# Swap by swap: an antibody Fv against IscA

Our target was the Fe-S cluster assembly iron-binding protein IscA, from Pseudonocardiaceae.

Target sequence: MLALTETAAEAISNILETNEMPEGSGLRIAATPNMAEEGLELSVAPNPAADDTVLEGGGAVIFLEPMAASALDDKVLDVERIPENESDGSGDEYRFAITPQSELQG

Starting heavy chain (HC) and light chain (LC), each numbered sequentially: VH: QVQLQQWGAGLLKPSETLSLTCAVYGGSLRNAVFSWIRQPPGKGLEWIGEINRYGSTNYNPSLKSRVTMSVDTSKNQFSLKVSSVTAADTAVYFCARSLWGQIGGRVWGKGTTVTVSS VL: QSVLTQPPSASGTPGQRVSISCSGSSSNIGGHNVWWYQQLPGTAPKLLIFIDKLRPSGVPDRFSGSKSGTSASLAISGLRSEDEADYYCAAFDSSLNAEVFGTGTKVTVL

Modelled complex:
Amino acid sequence: MLALTETAAEAISNILETNEMPEGSGLRIAATPNMAEEGLELSVAPNPAADDTVLEGGGAVIFLEPMAASALDDKVLDVERIPENESDGSGDEYRFAITPQSELQG
Amino acid sequence: QVQLQQWGAGLLKPSETLSLTCAVYGGSLRNAVFSWIRQPPGKGLEWIGEINRYGSTNYNPSLKSRVTMSVDTSKNQFSLKVSSVTAADTAVYFCARSLWGQIGGRVWGKGTTVTVSS
Amino acid sequence: QSVLTQPPSASGTPGQRVSISCSGSSSNIGGHNVWWYQQLPGTAPKLLIFIDKLRPSGVPDRFSGSKSGTSASLAISGLRSEDEADYYCAAFDSSLNAEVFGTGTKVTVL
């Protein structure tokens, strides 16, 4: 199961709040067919898709498309928040990081 | 559909400054990091550095003393300069945009061949 | 100096399985995700595998990635002539604060 740092949970909550999304909304992470962009897609969504996995924690709500849920199952989601020098009304920026759930050798 | 178009001088003499520009079409600069990656003929890829839309940079330590990147948000463009070039700087130079850090997408430019004469 | 080491070449006949290793350290592969790129001559690299094992849409399932400790591997099952290309692993390296690429592997289909 994907784990969230406290920083990531706060960032996701802020993204949803800044976008003024209705209650029950979440950040959706999906592998989409996009030949121009190579990676996962992140979007705010008012509700999960039928097969999404829903994760909640620390005020954050995430919807994981099945392929993303599988790929992220053993990962930690962290984030760097990049504050703007001058606000243009769109809020802060975010740079997400994915690391293994730790298995330090004893 | 985000697309990158890149240009700049392709033939340089030793000691000149390499200057390349990359323009971003069909997308916002928000939550993005813009990078330059080069590939010498017959060799592997080398990351040069990255810049965000605020001008905050991170450079490859081996190149840091000669590299400057900049961004012009009014034109949706970012640029690379490499000073004091030698034959070792001969390469194909790619620009790229990465979105949302490690989980988002990366889009690559088509590359610009730069040759430094001997 | 390259931080991620790959064999310089690998080969197989059509239908065979080819594996490409990528050797790193705790500051890169051990703590960060691995990307794999396929590169045809004269083109930009194309993402083949990311987040260690995830295939983007359009990449055939005969490509697979795995990671153990500080090493990663790309496998190509059912080798086809169109798989003849250069393959690069990549990861972030926290000690360098930089993206690093593998030395590259040329795959030849015999």

Every structure and binding outcome here came from computational prediction, not measurement.

## HC I103F/LC D52Q

We began with HC I103F/LC D52Q. HC I103 lay against target L42, F96 and I98, its backbone hydrogen-bonded to L40, while LC D52 formed a salt bridge with target K75. The predicted outcome for binding was a steep decline.

The candidate could not be placed reliably. Phenylalanine may have crowded the hydrophobic patch, or neutral glutamine may have weakened the hold on the lysine.

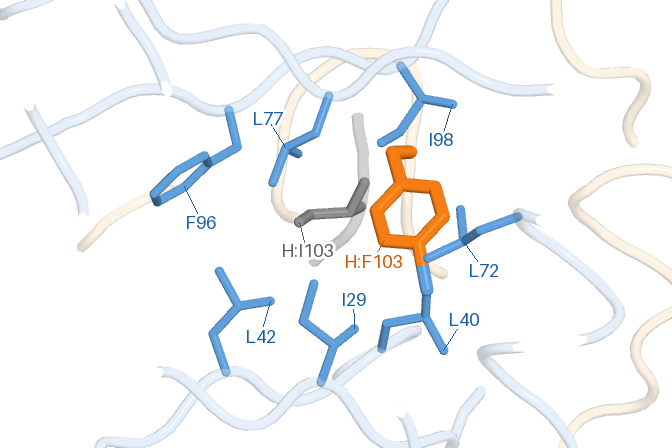
HC I103F near target L42, F96 and I98, with the old side chain gray, the new one orange and target residues blue. Throughout, dashed lines are the polar contacts of just the one model drawn; some don't hold up in repeat predictions, and the text doesn't count them.

## HC Q102V/I103V

Next came HC Q102V/I103V, changing that isoleucine and its neighbor. HC Q102 touched target A97 and hydrogen-bonded to the backbones of F96 and I98. With both valines, the binder was expected to bind less avidly.

No dependable pose emerged. Valine cannot form side-chain hydrogen bonds as glutamine can, which possibly mattered.

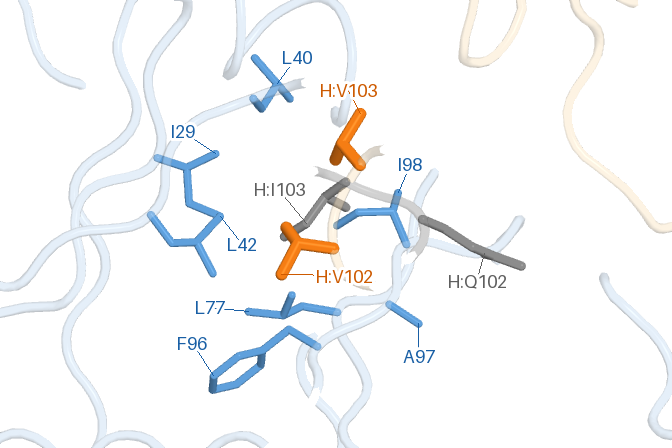
HC Q102V/I103V beside target F96, A97 and I98.

## HC R30Q/I103V

The same valine returned in HC R30Q/I103V. HC R30 had bridged to target E93 and hydrogen-bonded along the loop from S90 to D92. Introducing the pair increased predicted affinity, and this candidate became the parent.

The pose shifted. HC Q30 met target D88, and HC V103 rested on target L40 and I98, keeping its backbone bond. The HC picked up contacts with target E37, E38 and E86, while HC N31 released target E93 and Y94. Perhaps the new seating fitted better, but neither swap was tested alone.

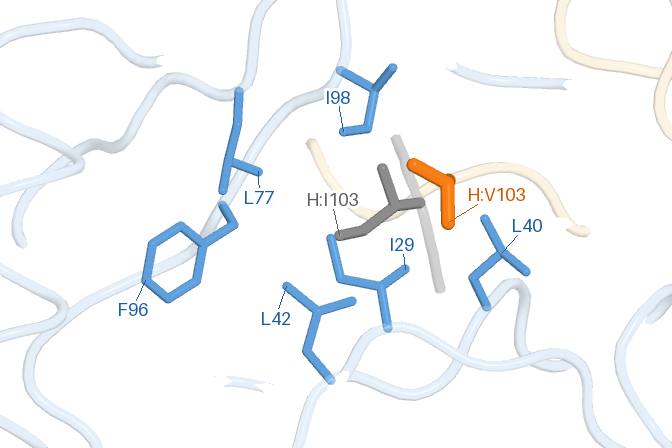
HC I103V among target L40, L42, F96 and I98.

## LC H32F

LC H32F replaced a CDR-L1 histidine that hydrogen-bonded to target E103. For this swap, computed binding was much lower.

Phenylalanine found no lasting partner. LC L54 also left target M67, although LC I51 gained target L40. A ring without polar atoms could not bond to the glutamate, a plausible reason for the drop.

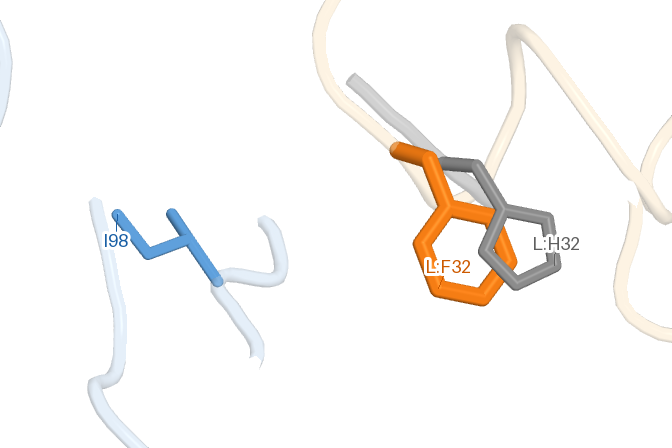
LC H32F near target I98, with the old binder superimposed on the new pose.

## LC N33E

One position along, LC N33E changed an asparagine that touched target P100 and hydrogen-bonded to K75 and the I98 backbone. The short version: far better predicted binding. This candidate became the parent.

The pose moved again, with LC E33 lying against target I98 and bonding to it backbone to backbone. HC N31 regained target E93 and Y94, while the HC's recently acquired contacts with E37, E38 and E86 disappeared. You might expect a salt bridge from the new glutamate to target K75, but none appeared. The benefit more likely came from reseating the whole interface.

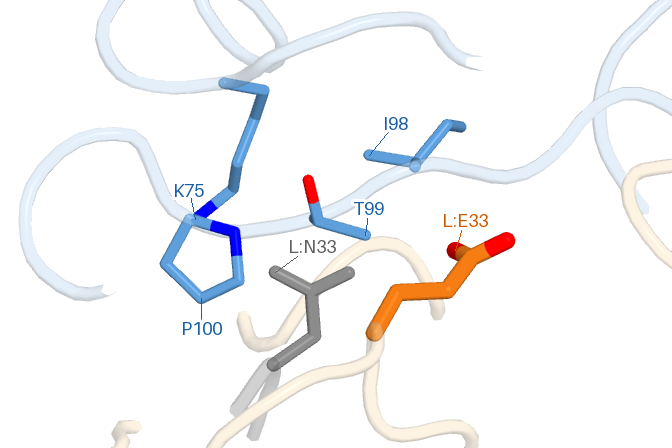
LC N33E with target K75, I98, T99 and P100.

## LC G31E

LC G31E put an acid where glycine had only grazed target I98, T99, P100 and E103. The modelled outcome was essentially no change, so the parent stayed.

Glutamate merely brushed target I98 through P100, and LC E33 lost its packing against I98. This peripheral position apparently had room for a side chain but offered little to hold.

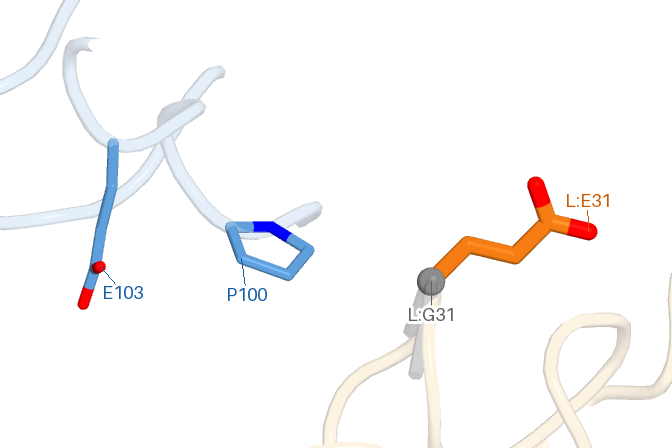
LC G31E near target P100 and E103.

## HC R106N/LC F50Y

Now consider HC R106N/LC F50Y. HC R106 shared a backbone hydrogen bond with target E38, and the framework residue LC F50 covered target A31, G39 and L40. With these swaps, the binder was predicted to bind far less avidly.

The complex was too uncertain to inspect. Tyrosine's hydroxyl might have been awkward in a snug site, or asparagine might have reshaped CDR-H3.

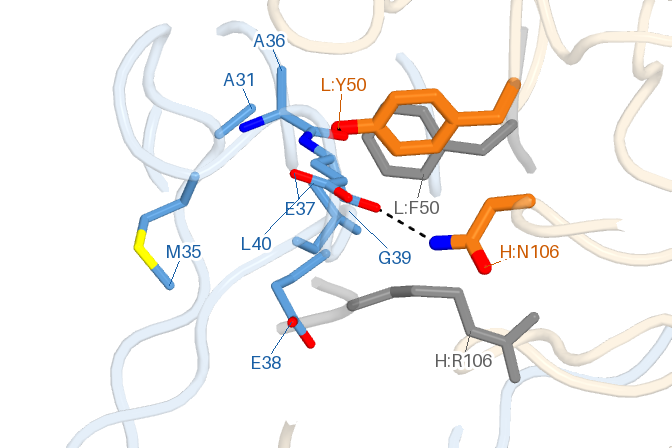
HC R106N/LC F50Y around target A31, E38, G39 and L40.

## LC P56L/F92N

LC P56L/F92N altered a CDR-L2 proline with no consistent target contact and a CDR-L3 phenylalanine that skimmed target R95. Introducing them sharply decreased computed affinity.

LC L56 reached target E38, LC N92 held nothing steadily, and HC V103 gained target L42. However, HC G105, HC W108 and LC W35 all lost contacts with target E38. Disturbing that network probably outweighed the gains, though either swap could have been responsible.

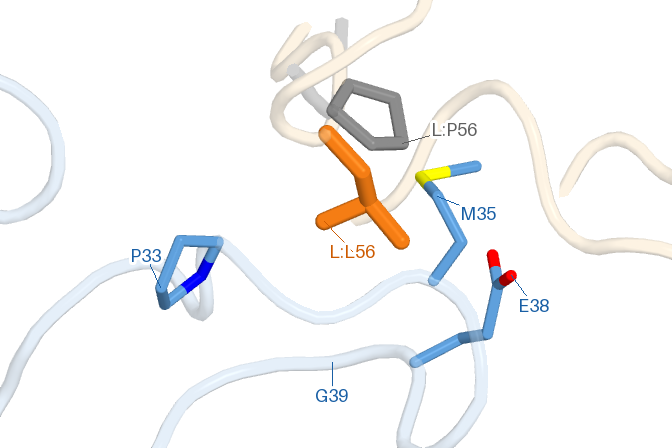
LC P56L beside target P33, M35, E38 and G39.

## LC G31S

LC G31S revisited the glycine at the edge of target I98 through P100 and E103. For serine, predicted binding held about steady, and the parent was retained.

Like glutamate, serine only grazed target I98 through P100, again suggesting a tolerant position that contributed little.

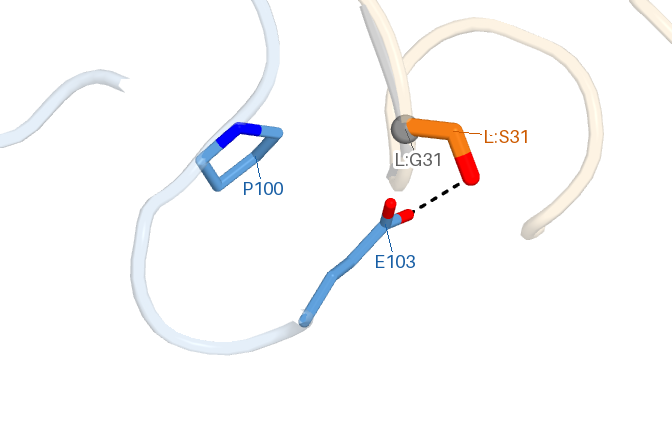
LC G31S near target P100 and E103.

## HC R53K/R97K

HC R53K/R97K exchanged arginines for lysines. HC R53 had formed a salt bridge with target E93, and HC R97 with target E37. In short, modelled binding was much worse.

There was no trustworthy pose to examine. Lysine kept the charge, so arginine's longer reach and flat, hydrogen-bonding head may have mattered at one or both sites.

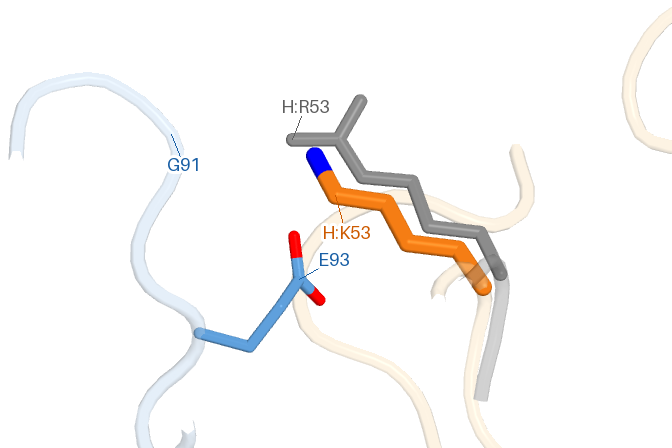
HC R53K near target G91 and E93, with the candidate overlaid on the parent's pose.

## HC G101Q/LC D52W

Both side chains grew in HC G101Q/LC D52W. HC G101 lightly touched target Y94, R95 and F96, and LC D52 paired with target K75. The computed result was a large decline in binding.

The binder's placement was unresolved. Glutamine may have crowded CDR-H3 against the target strand, and tryptophan could not supply the salt bridge. As before, the aspartate's role was not isolated.

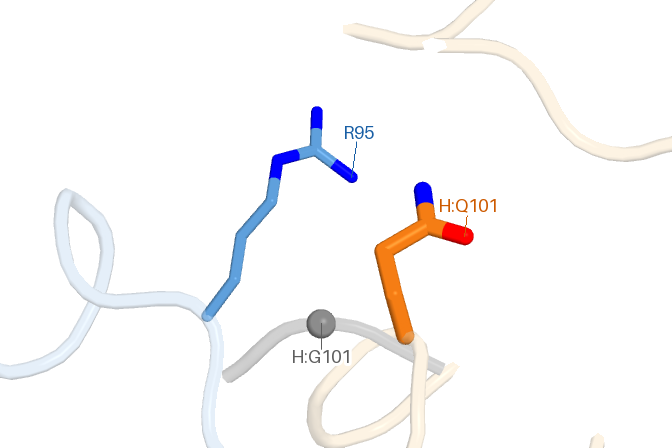
HC G101Q beside target R95.

## HC A32Y/R97H

HC A32Y/R97H changed a CDR-H1 alanine that just reached target E93, along with the arginine paired with target E37. This candidate was expected to bind much less avidly.

Its contacts could not be assigned with confidence. Histidine, shorter and mostly neutral, was probably a poor partner for the glutamate, and tyrosine's bulk may have added strain.

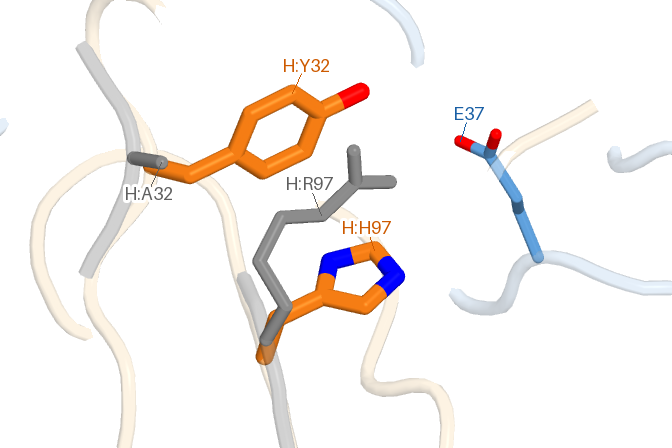
HC A32Y/R97H near target E37, with the candidate overlaid on the parent's pose.

## HC R97K

Then came HC R97K alone, at the base of CDR-H3, where arginine bridged to target E37. Introducing lysine greatly decreased predicted affinity.

Again no reliable pose emerged, but here we could attribute the loss to a single swap. Positive charge was not enough, and the site presumably depended on arginine's geometry. This swap could also have explained the double-lysine result, leaving the importance of HC R53 open.

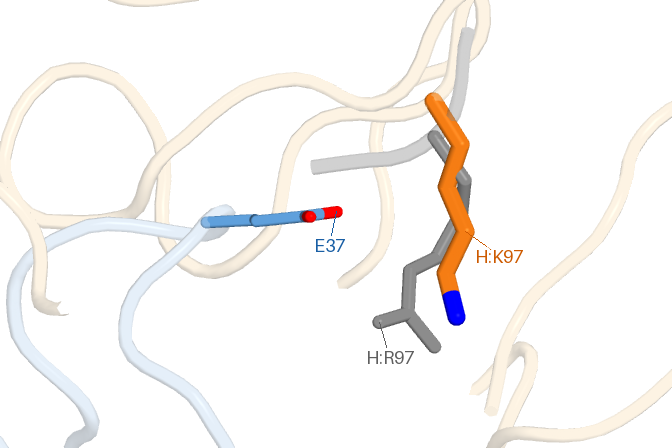
HC R97K beside target E37.

## HC R106K/LC I51M

HC R106K/LC I51M involved the arginine whose backbone bonded to target E38 and an isoleucine nestled among target L40, A71, L72, K75 and I98. For this pair, modelled binding was far lower.

HC K106 scarcely reached target E38, and LC M51 lost target L72 and K75. Backbone bonds from LC E33 to target I98 and from LC L47 to target E38 also vanished. Together, these seemingly mild swaps appeared to loosen both regions.

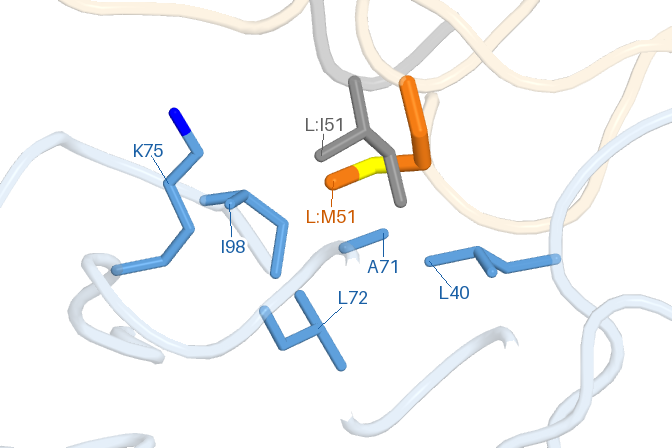
LC I51M among target L40, A71, L72, K75 and I98.

## HC N31K/LC L54Y

In HC N31K/LC L54Y, the outgoing asparagine had hydrogen-bonded with target E93 and Y94, and the leucine had leaned on the target's helical M67 and A71. The short version: much worse predicted binding, so the parent stood.

Without a credible pose, the cause remained uncertain. Lysine may have been too long for asparagine's bonding, or tyrosine too large for leucine's place.

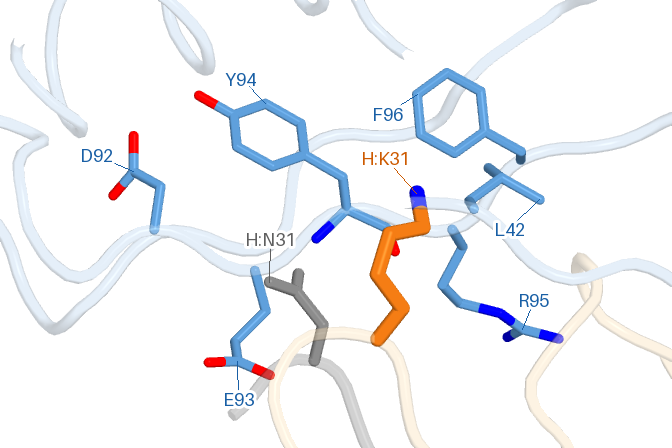
HC N31K near target E93, Y94 and R95, with the candidate overlaid on the parent's pose.

## What IscA asked of a binder

The best design carried HC R30Q/I103V and LC N33E. It had a confidently modelled interface and far better predicted binding than the start.

Final sequences: VH: QVQLQQWGAGLLKPSETLSLTCAVYGGSLQNAVFSWIRQPPGKGLEWIGEINRYGSTNYNPSLKSRVTMSVDTSKNQFSLKVSSVTAADTAVYFCARSLWGQVGGRVWGKGTTVTVSS VL: QSVLTQPPSASGTPGQRVSISCSGSSSNIGGHEVWWYQQLPGTAPKLLIFIDKLRPSGVPDRFSGSKSGTSASLAISGLRSEDEADYYCAAFDSSLNAEVFGTGTKVTVL

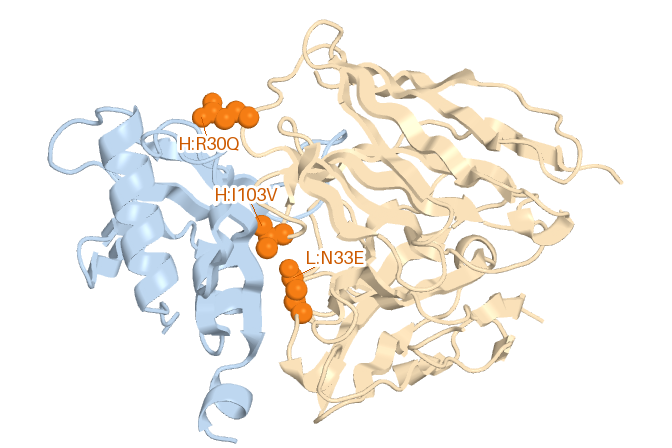
The final complex, with the target pale blue, the binder pale orange and the changed side chains as orange spheres.

The predictions favored a hydrophobic center secured by backbone hydrogen bonds. Aromatic HC W100 and compact HC V103 engaged target L40, L42, F96 and I98, with LC E33 alongside I98. Nonpolar LC F50, I51 and L54 extended that surface from target L40 to M67, A71 and L72.

Around the center, they favored complementary charges, most clearly arginine at HC 97 facing target E37. HC R53, HC E50 and LC D52 paired with target E93, R95 and K75 respectively, although none was tested alone. Polar partners also featured: asparagine at HC 31, histidine at LC 32 and the hydrogen-bond network around target E38.

LC 31 tolerated glutamate or serine without benefit. The predictions argued directly against lysine at HC 97 and phenylalanine at LC 32. Less directly, the paired swaps cautioned against enlarging closely fitted residues, removing the acid facing target K75, or disturbing the contacts around target E38.